Mutations in a nanobody designed against a DUF167 domain-containing protein

Target, a DUF167 domain-containing protein: MMVRNEYASQLTACVKDNRVHVKAKPNARKTAINKIEDGVVYIDVAAPPEDGKANDEIERFLSKATGKRASIKSGFTGKEKTILLS

Starting nanobody, numbered sequentially along the chain: QVQLVESGGGLVQTGGSLRLSCAASGRTFIIKVMGWFRQAPGKEREFVSSINLYYGKTFYANSVKGRFTISRDNAKNTVYLQMNSLKAEDTAVYYCAAKDRWSGGIRSESEVDYWGQGTQVTVSS

In silico complex, binder last:
Amino acid sequence: MMVRNEYASQLTACVKDNRVHVKAKPNARKTAINKIEDGVVYIDVAAPPEDGKANDEIERFLSKATGKRASIKSGFTGKEKTILLS
Amino acid sequence: QVQLVESGGGLVQTGGSLRLSCAASGRTFIIKVMGWFRQAPGKEREFVSSINLYYGKTFYANSVKGRFTISRDNAKNTVYLQMNSLKAEDTAVYYCAAKDRWSGGIRSESEVDYWGQGTQVTVSS
């Protein structure tokens, strides 16, 4: 299966203590998981990085993908972030 | 599933001071901004103050600048509104408000995701 939004099982495998580590690339055409390497989820984000917009899009996307409430726990201003899933 | 509980309201004389508290419970880590609104009898609920819980940035309505101070204690999931130099026009029900989004702030009711039940502040003679 070559559809990238079907990373759901791989994403679940990256969750530890209700947390997942992501690296975000903002200003993408489409929000999607780019790849998963060494337990880190690389996400293309269809939003600009400023004014919290990329952060909101990341939380929306991961909440949908996991069925849980995603919230950025650390890395609010950086590309590397820790996400709490509850 | 965030609950907001206000406390600290009451009766105070003109020129006096009062401190309101708002304790958040439940999924508190999702909240990005907290603040206060107030509603006097027969008036629309109006913005008072807000604080970003992560960056600490604050905003105030012009009518309260220099008299009110919003602050936070993230360890207790609590924000405070220190109200000094109180005037009769400050009489209102004060509502705690919270938002679970990063972008924007709280300046209007449309930006609020969670409300408290309100606490009465009465400023007399």

All structures and effects described here were predicted by computation and assessed at the binding interface, not measured.

1. The first candidate changed phenylalanine 29 to isoleucine and isoleucine 30 to arginine in CDR1, and serine 103 to histidine in CDR3. It ranked higher than the starting design and became the current lead. Like the serine, His103 hydrogen-bonded through its backbone to target Asp56. It gave up the side-chain bond to that residue but gained packing and hydrogen bonds at target Asp51, a plausible source of the improvement. Ile29 lost a backbone bond to target Ser71, and Arg30 brought a like charge near target Arg69, so the three mutations need not all have helped.

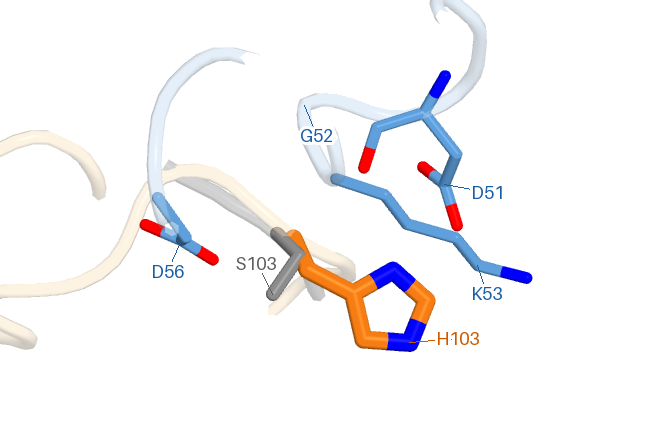
Serine 103 to histidine beside target Asp51, Gly52, Lys53 and Asp56, with the old side chain gray, the new one orange and target residues blue. Here and below, any dashes link polar atoms that lie close in one sampled model; the description keeps to bonds found in a majority of the models.

2. Mutating arginine 30 to tyrosine and glycine 104 to serine was computed to be strongly unfavorable. Tyr30 removed the like-charge pairing and hydrogen-bonded to target Ser86, while Ser104 in CDR3 bonded to target Asp51. However, binder Ile29 lost its packing against target Ser71, Lys73 and Leu84, which may have outweighed the new polar contacts.

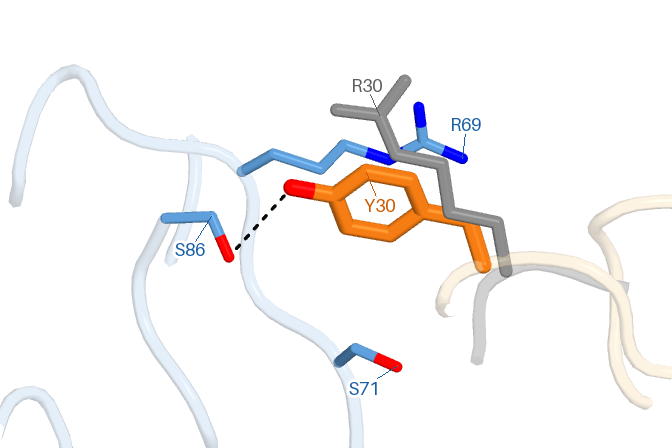
Arginine 30 to tyrosine, with target Arg69, Ser71 and Ser86.

3. With isoleucine 29 returned to phenylalanine and asparagine 52 mutated to histidine in CDR2, the candidate came out ahead in the prediction. Phe29 lay against Ser71 and Leu84 on the target's strands, where a flat ring may fit better than a branched chain. Binder position 52 made no consistent contact before or after, so the contacts did not clearly explain the gain. Both mutations were carried forward.

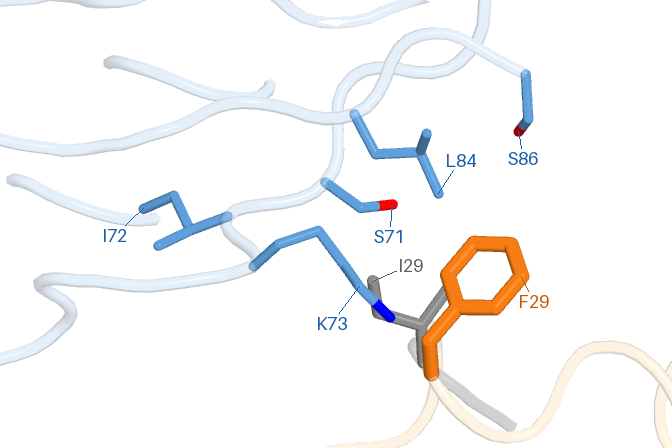
Isoleucine 29 to phenylalanine, with target Ser71, Ile72, Lys73, Leu84 and Ser86.

4. A candidate combining lysine 32 to leucine in CDR1, tyrosine 55 to proline in CDR2 and histidine 103 to asparagine ranked far lower than the current lead. It could not be placed on the target with confidence. In the lead, Lys32 formed a salt bridge with target Glu59, Tyr55 rested on target Gly52 and Phe76, and His103 engaged target Asp51. Leucine cannot form that bridge and proline constrains the backbone, but the three effects could not be separated.

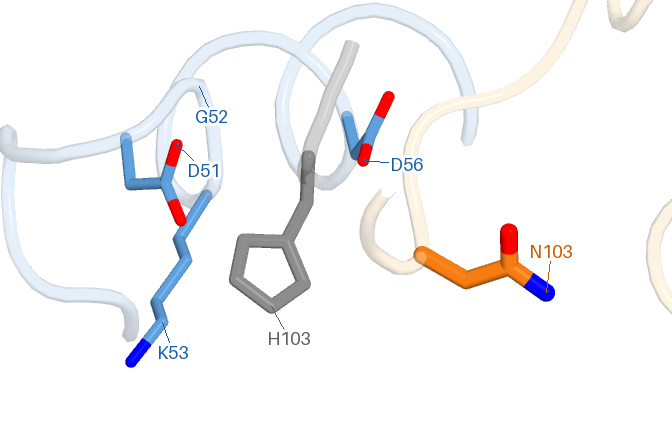
Histidine 103 to asparagine, overlaid on the earlier design's pose, with target Asp51, Gly52, Lys53 and Asp56.

5. Tyrosine 55 to tryptophan with glycine 104 to aspartate gave a design expected to be a weaker binder. Trp55 touched target Thr77 in place of Phe76 and lost the hydrogen bond to the backbone of target Gly52. Asp104 formed a backbone bond with target Asp51 but set a negative charge beside it, and binder His103 lost its contacts there. Repulsion at this acidic loop may have contributed.

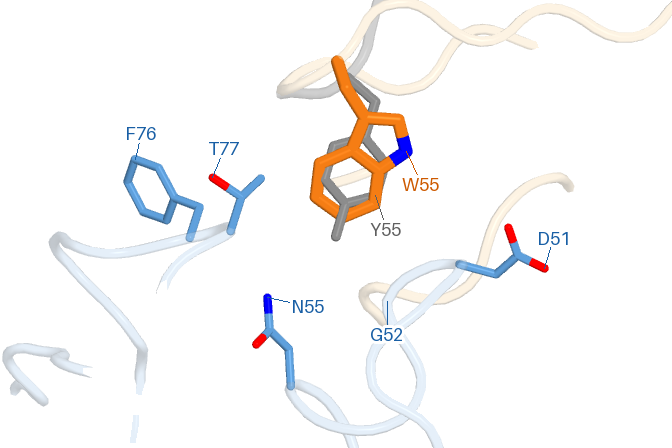
Tyrosine 55 to tryptophan, with target Asp51, Gly52, Asn55, Phe76 and Thr77.

6. Mutating lysine 32 to arginine and aspartate 100 to threonine in CDR3 was computed to be favorable, and this candidate became the current lead. Arg32 kept the salt bridge to target Glu59 and added a hydrogen bond to the backbone of target Ile72, consistent with arginine's greater reach and additional donors. Asp100 had paired with target Arg69 but also lay near the negative charge of target Glu59. Neutral Thr100 hydrogen-bonded to the former without repelling the latter. Either mutation, or both, could have produced the gain.

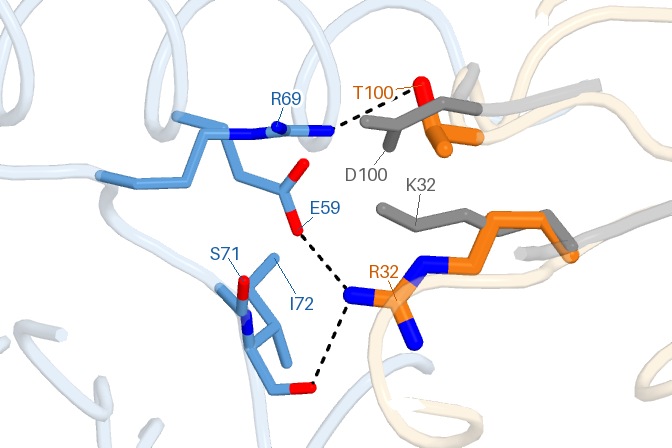
Lysine 32 to arginine and aspartate 100 to threonine, with target Glu59, Arg69, Ser71 and Ile72.

7. The pairing of arginine 32 to serine with threonine 100 to glutamine came out far behind in the prediction. Gln100 still hydrogen-bonded to target Arg69, but the short, uncharged Ser32 lost both target Glu59 and Ile72. Binder Tyr55 also left target Phe76, and His103 loosened its contact with target Asp51, suggesting a wider shift of the interface.

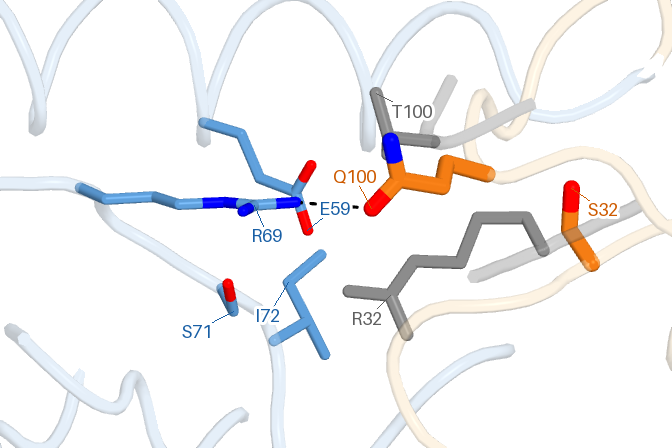
Arginine 32 to serine and threonine 100 to glutamine, with target Glu59, Arg69, Ser71 and Ile72.

8. Arginine 32 to serine, this time with arginine 101 to lysine in CDR3, ranked much lower. Binder position 101 only grazed target Asp56 with either side chain. Ser32 had no stable partner, Tyr55 left target Phe76, and binder Trp102 lost its packing on target Ile72. Together with candidate 7, this pointed to Arg32 as a likely anchor, although it was never mutated alone.

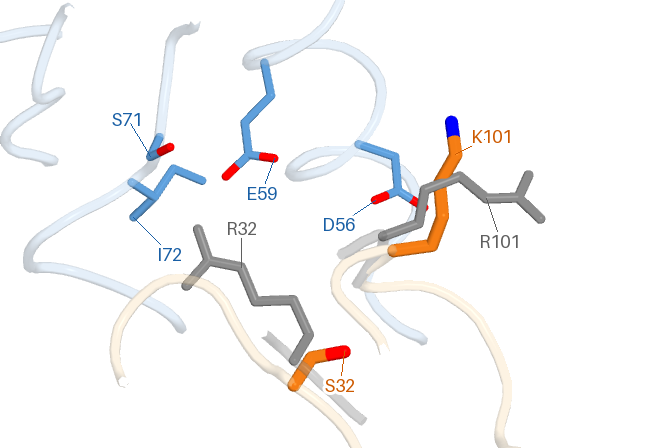
Arginine 32 to serine and arginine 101 to lysine, with target Asp56, Glu59, Ser71 and Ile72.

9. Changing phenylalanine 29 to tryptophan and tyrosine 55 to histidine was computed to be highly unfavorable. In the current lead, Phe29 covered target Ser71, Lys73 and Leu84, whereas the bulkier Trp29 touched only Leu84. The smaller His55 kept neither target Gly52 nor Phe76. Both sites lost packing, suggesting that the fit of a ring mattered more than aromatic character alone.

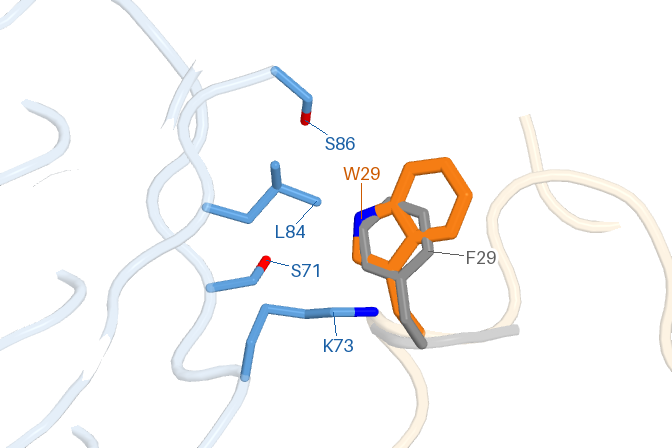
Phenylalanine 29 to tryptophan, with target Ser71, Lys73, Leu84 and Ser86.

10. A candidate with arginine 101 to glycine and tryptophan 102 to glycine was expected to be a much weaker binder. Its position on the target was uncertain. Trp102 had been the most extensively connected binder residue, packing against target Gly52, Asn55, Asp56, Ile72 and Phe76 and hydrogen-bonding to target Asp56 and Glu59. Removing its ring probably emptied the center of the site, and adjacent glycines may also have loosened CDR3.

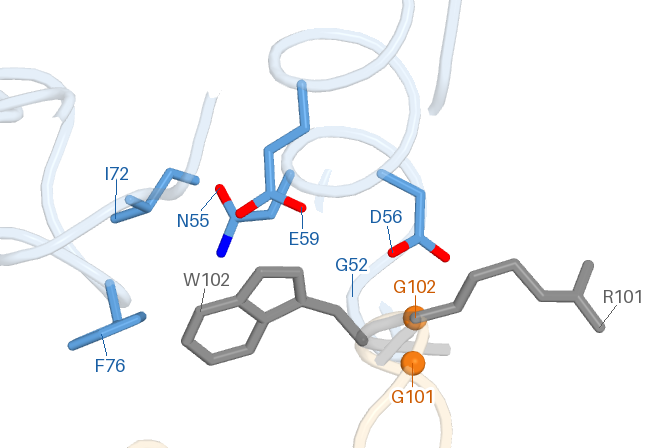
Tryptophan 102 to glycine and arginine 101 to glycine, with target Gly52, Asn55, Asp56, Glu59, Ile72 and Phe76.

11. Tyrosine 55 to threonine, arginine 101 to asparagine and histidine 103 to tyrosine together ranked far below the current lead. Thr55 made no persistent contact, and Asn101 remained peripheral. Tyr103 still packed on target Asp51 and Lys53 but lacked the hydrogen bonds to Asp51, probably because its hydroxyl could not stand in for the ring nitrogens of histidine.

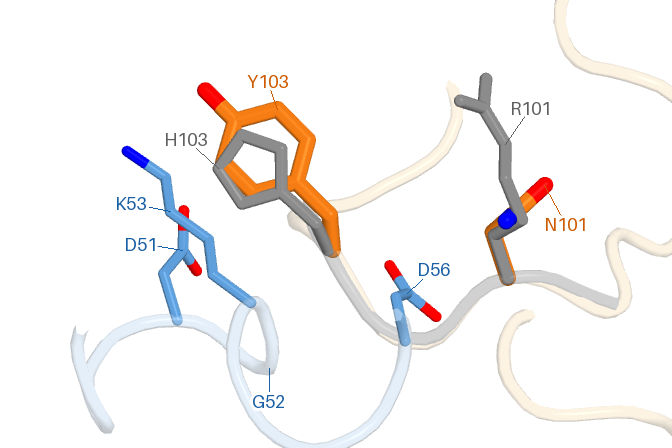
Histidine 103 to tyrosine and arginine 101 to asparagine, with target Asp51, Gly52, Lys53 and Asp56.

12. The prediction placed the combination of arginine 30 to methionine, arginine 101 to lysine and histidine 103 to methionine far behind. Met30 still packed on target Arg69, without the like charge, but lost the hydrogen bond that Arg30 made to target Ser86 in the current lead. Met103, which has no side-chain donor, lost target Asp51 entirely. New contacts from Lys101 to target Asp56 and from binder Arg27 to target Ser86 apparently did not compensate.

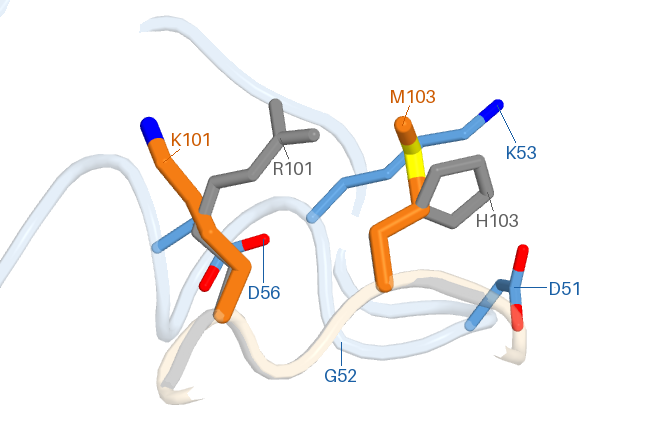
Histidine 103 to methionine and arginine 101 to lysine, with target Asp51, Gly52, Lys53 and Asp56.

13. In CDR2, tyrosine 54 to glutamate with tyrosine 55 to isoleucine was computed to be strongly unfavorable. Glu54 still touched target Phe76, though a charged side chain is probably a poorer partner for that ring. Ile55 lost target Gly52 and Phe76 and only brushed Thr77. The candidate fell behind despite new backbone bonds from binder Gly104 to target Asp51.

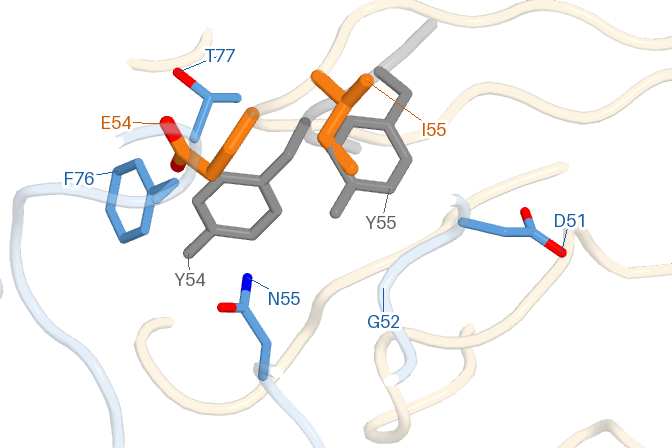
Tyrosine 55 to isoleucine and tyrosine 54 to glutamate, with target Asp51, Gly52, Asn55, Phe76 and Thr77.

14. Combining tyrosine 55 to phenylalanine with arginine 101 to glycine and tryptophan 102 to glycine gave a far lower rank. No reliable binding arrangement emerged. The two glycines had produced the same result in candidate 10, so this candidate said little about whether Tyr55 needed its hydroxyl.

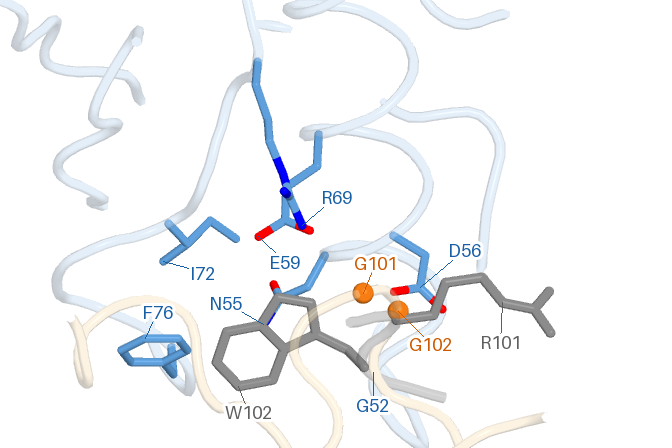
Tryptophan 102 to glycine and arginine 101 to glycine, with target Gly52, Asn55, Asp56, Glu59, Arg69, Ile72 and Phe76.

15. Phenylalanine 29 to tyrosine, arginine 30 to asparagine and arginine 101 to valine yielded a design expected to bind much more weakly. Tyr29 kept target Ser71 and Leu84 but lost Lys73. Asn30 hydrogen-bonded to target Ser71 instead of Ser86, and Val101 remained marginal. These modest changes did not account for the size of the drop.

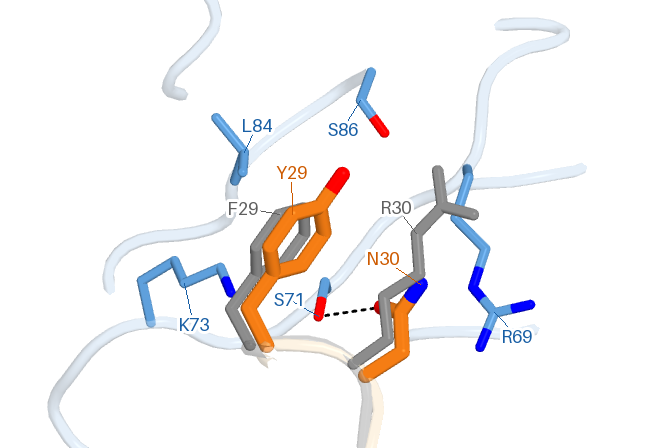
Phenylalanine 29 to tyrosine and arginine 30 to asparagine, with target Arg69, Ser71, Lys73, Leu84 and Ser86.

16. A candidate carrying tyrosine 54 to arginine, tyrosine 55 to threonine and arginine 101 to lysine came out far behind in the prediction. Arg54 stayed against target Phe76, and Lys101 packed on target Asp56. As in candidate 11, Thr55 lost target Gly52 and Phe76, suggesting that it was too small to replace the tyrosine ring.

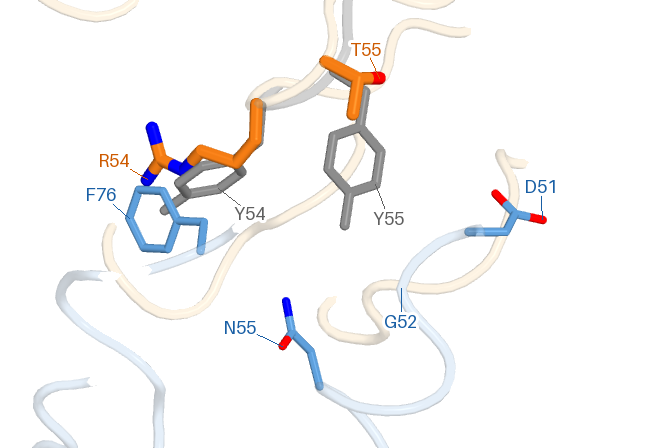
Tyrosine 55 to threonine and tyrosine 54 to arginine, with target Asp51, Gly52, Asn55 and Phe76.

17. Mutating arginine 30 to glutamate and histidine 103 to arginine was computed to be highly unfavorable. Glu30 turned the like-charge pairing with target Arg69 into a salt bridge but lost the bond to target Ser86. Arg103, despite its complementary charge, did not engage target Asp51. Side-chain geometry at these sites may have mattered more than charge matching.

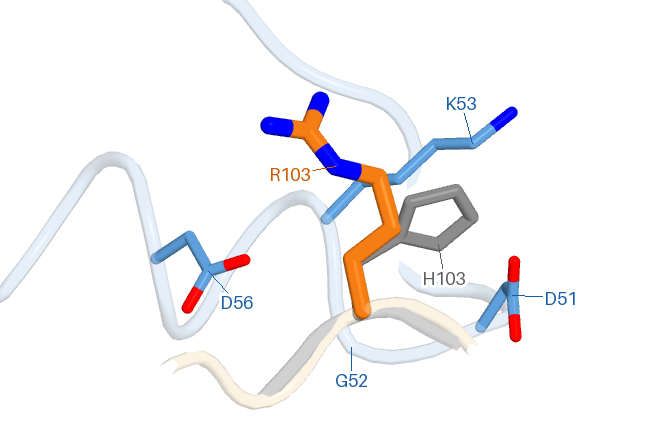
Histidine 103 to arginine, with target Asp51, Gly52, Lys53 and Asp56.

Candidate 6 was the best design overall, ranking far higher than the start with a confidently predicted interface. It carried isoleucine 30 to arginine, lysine 32 to arginine, asparagine 52 to histidine, aspartate 100 to threonine and serine 103 to histidine.

Final sequence: QVQLVESGGGLVQTGGSLRLSCAASGRTFRIRVMGWFRQAPGKEREFVSSIHLYYGKTFYANSVKGRFTISRDNAKNTVYLQMNSLKAEDTAVYYCAAKTRWHGGIRSESEVDYWGQGTQVTVSS

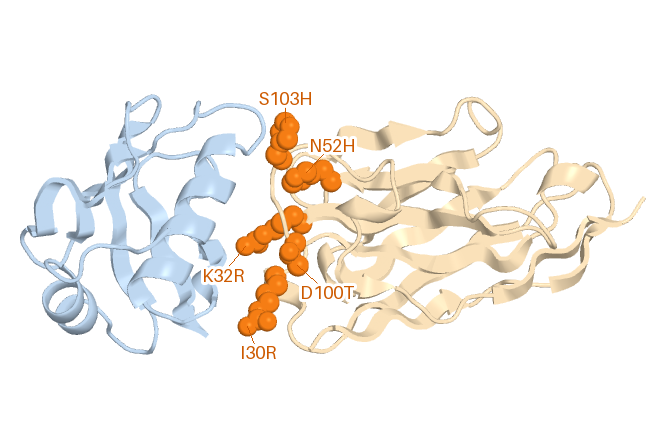
The final complex, with the target pale blue, the binder pale orange and the side chains that differ from the start as orange spheres.

The predictions favored a binder centered on Trp102, its large ring lying between the target's helix, Ile72 and Phe76. Around it, they favored a long, positive Arg32 reaching target Glu59 and the Ile72 backbone, a hydrogen-bonding His103 at target Asp51, and a neutral, polar Thr100 between target Glu59 and Arg69. Aromatic packing completed the interface, with Phe29 on the target's strands and Tyr54 and Tyr55 against target Phe76. Arg30 was tolerated beside target Arg69, and no candidate that replaced it ranked higher.

The predictions argued against glycines at binder positions 101 and 102, an uncharged residue at 32, loss of the tyrosine ring at 55, and an acidic side chain beside target Asp51. New hydrogen bonds or salt bridges did not rescue candidates that gave up established contacts. Because every candidate combined mutations, these preferences for individual positions remained inferences.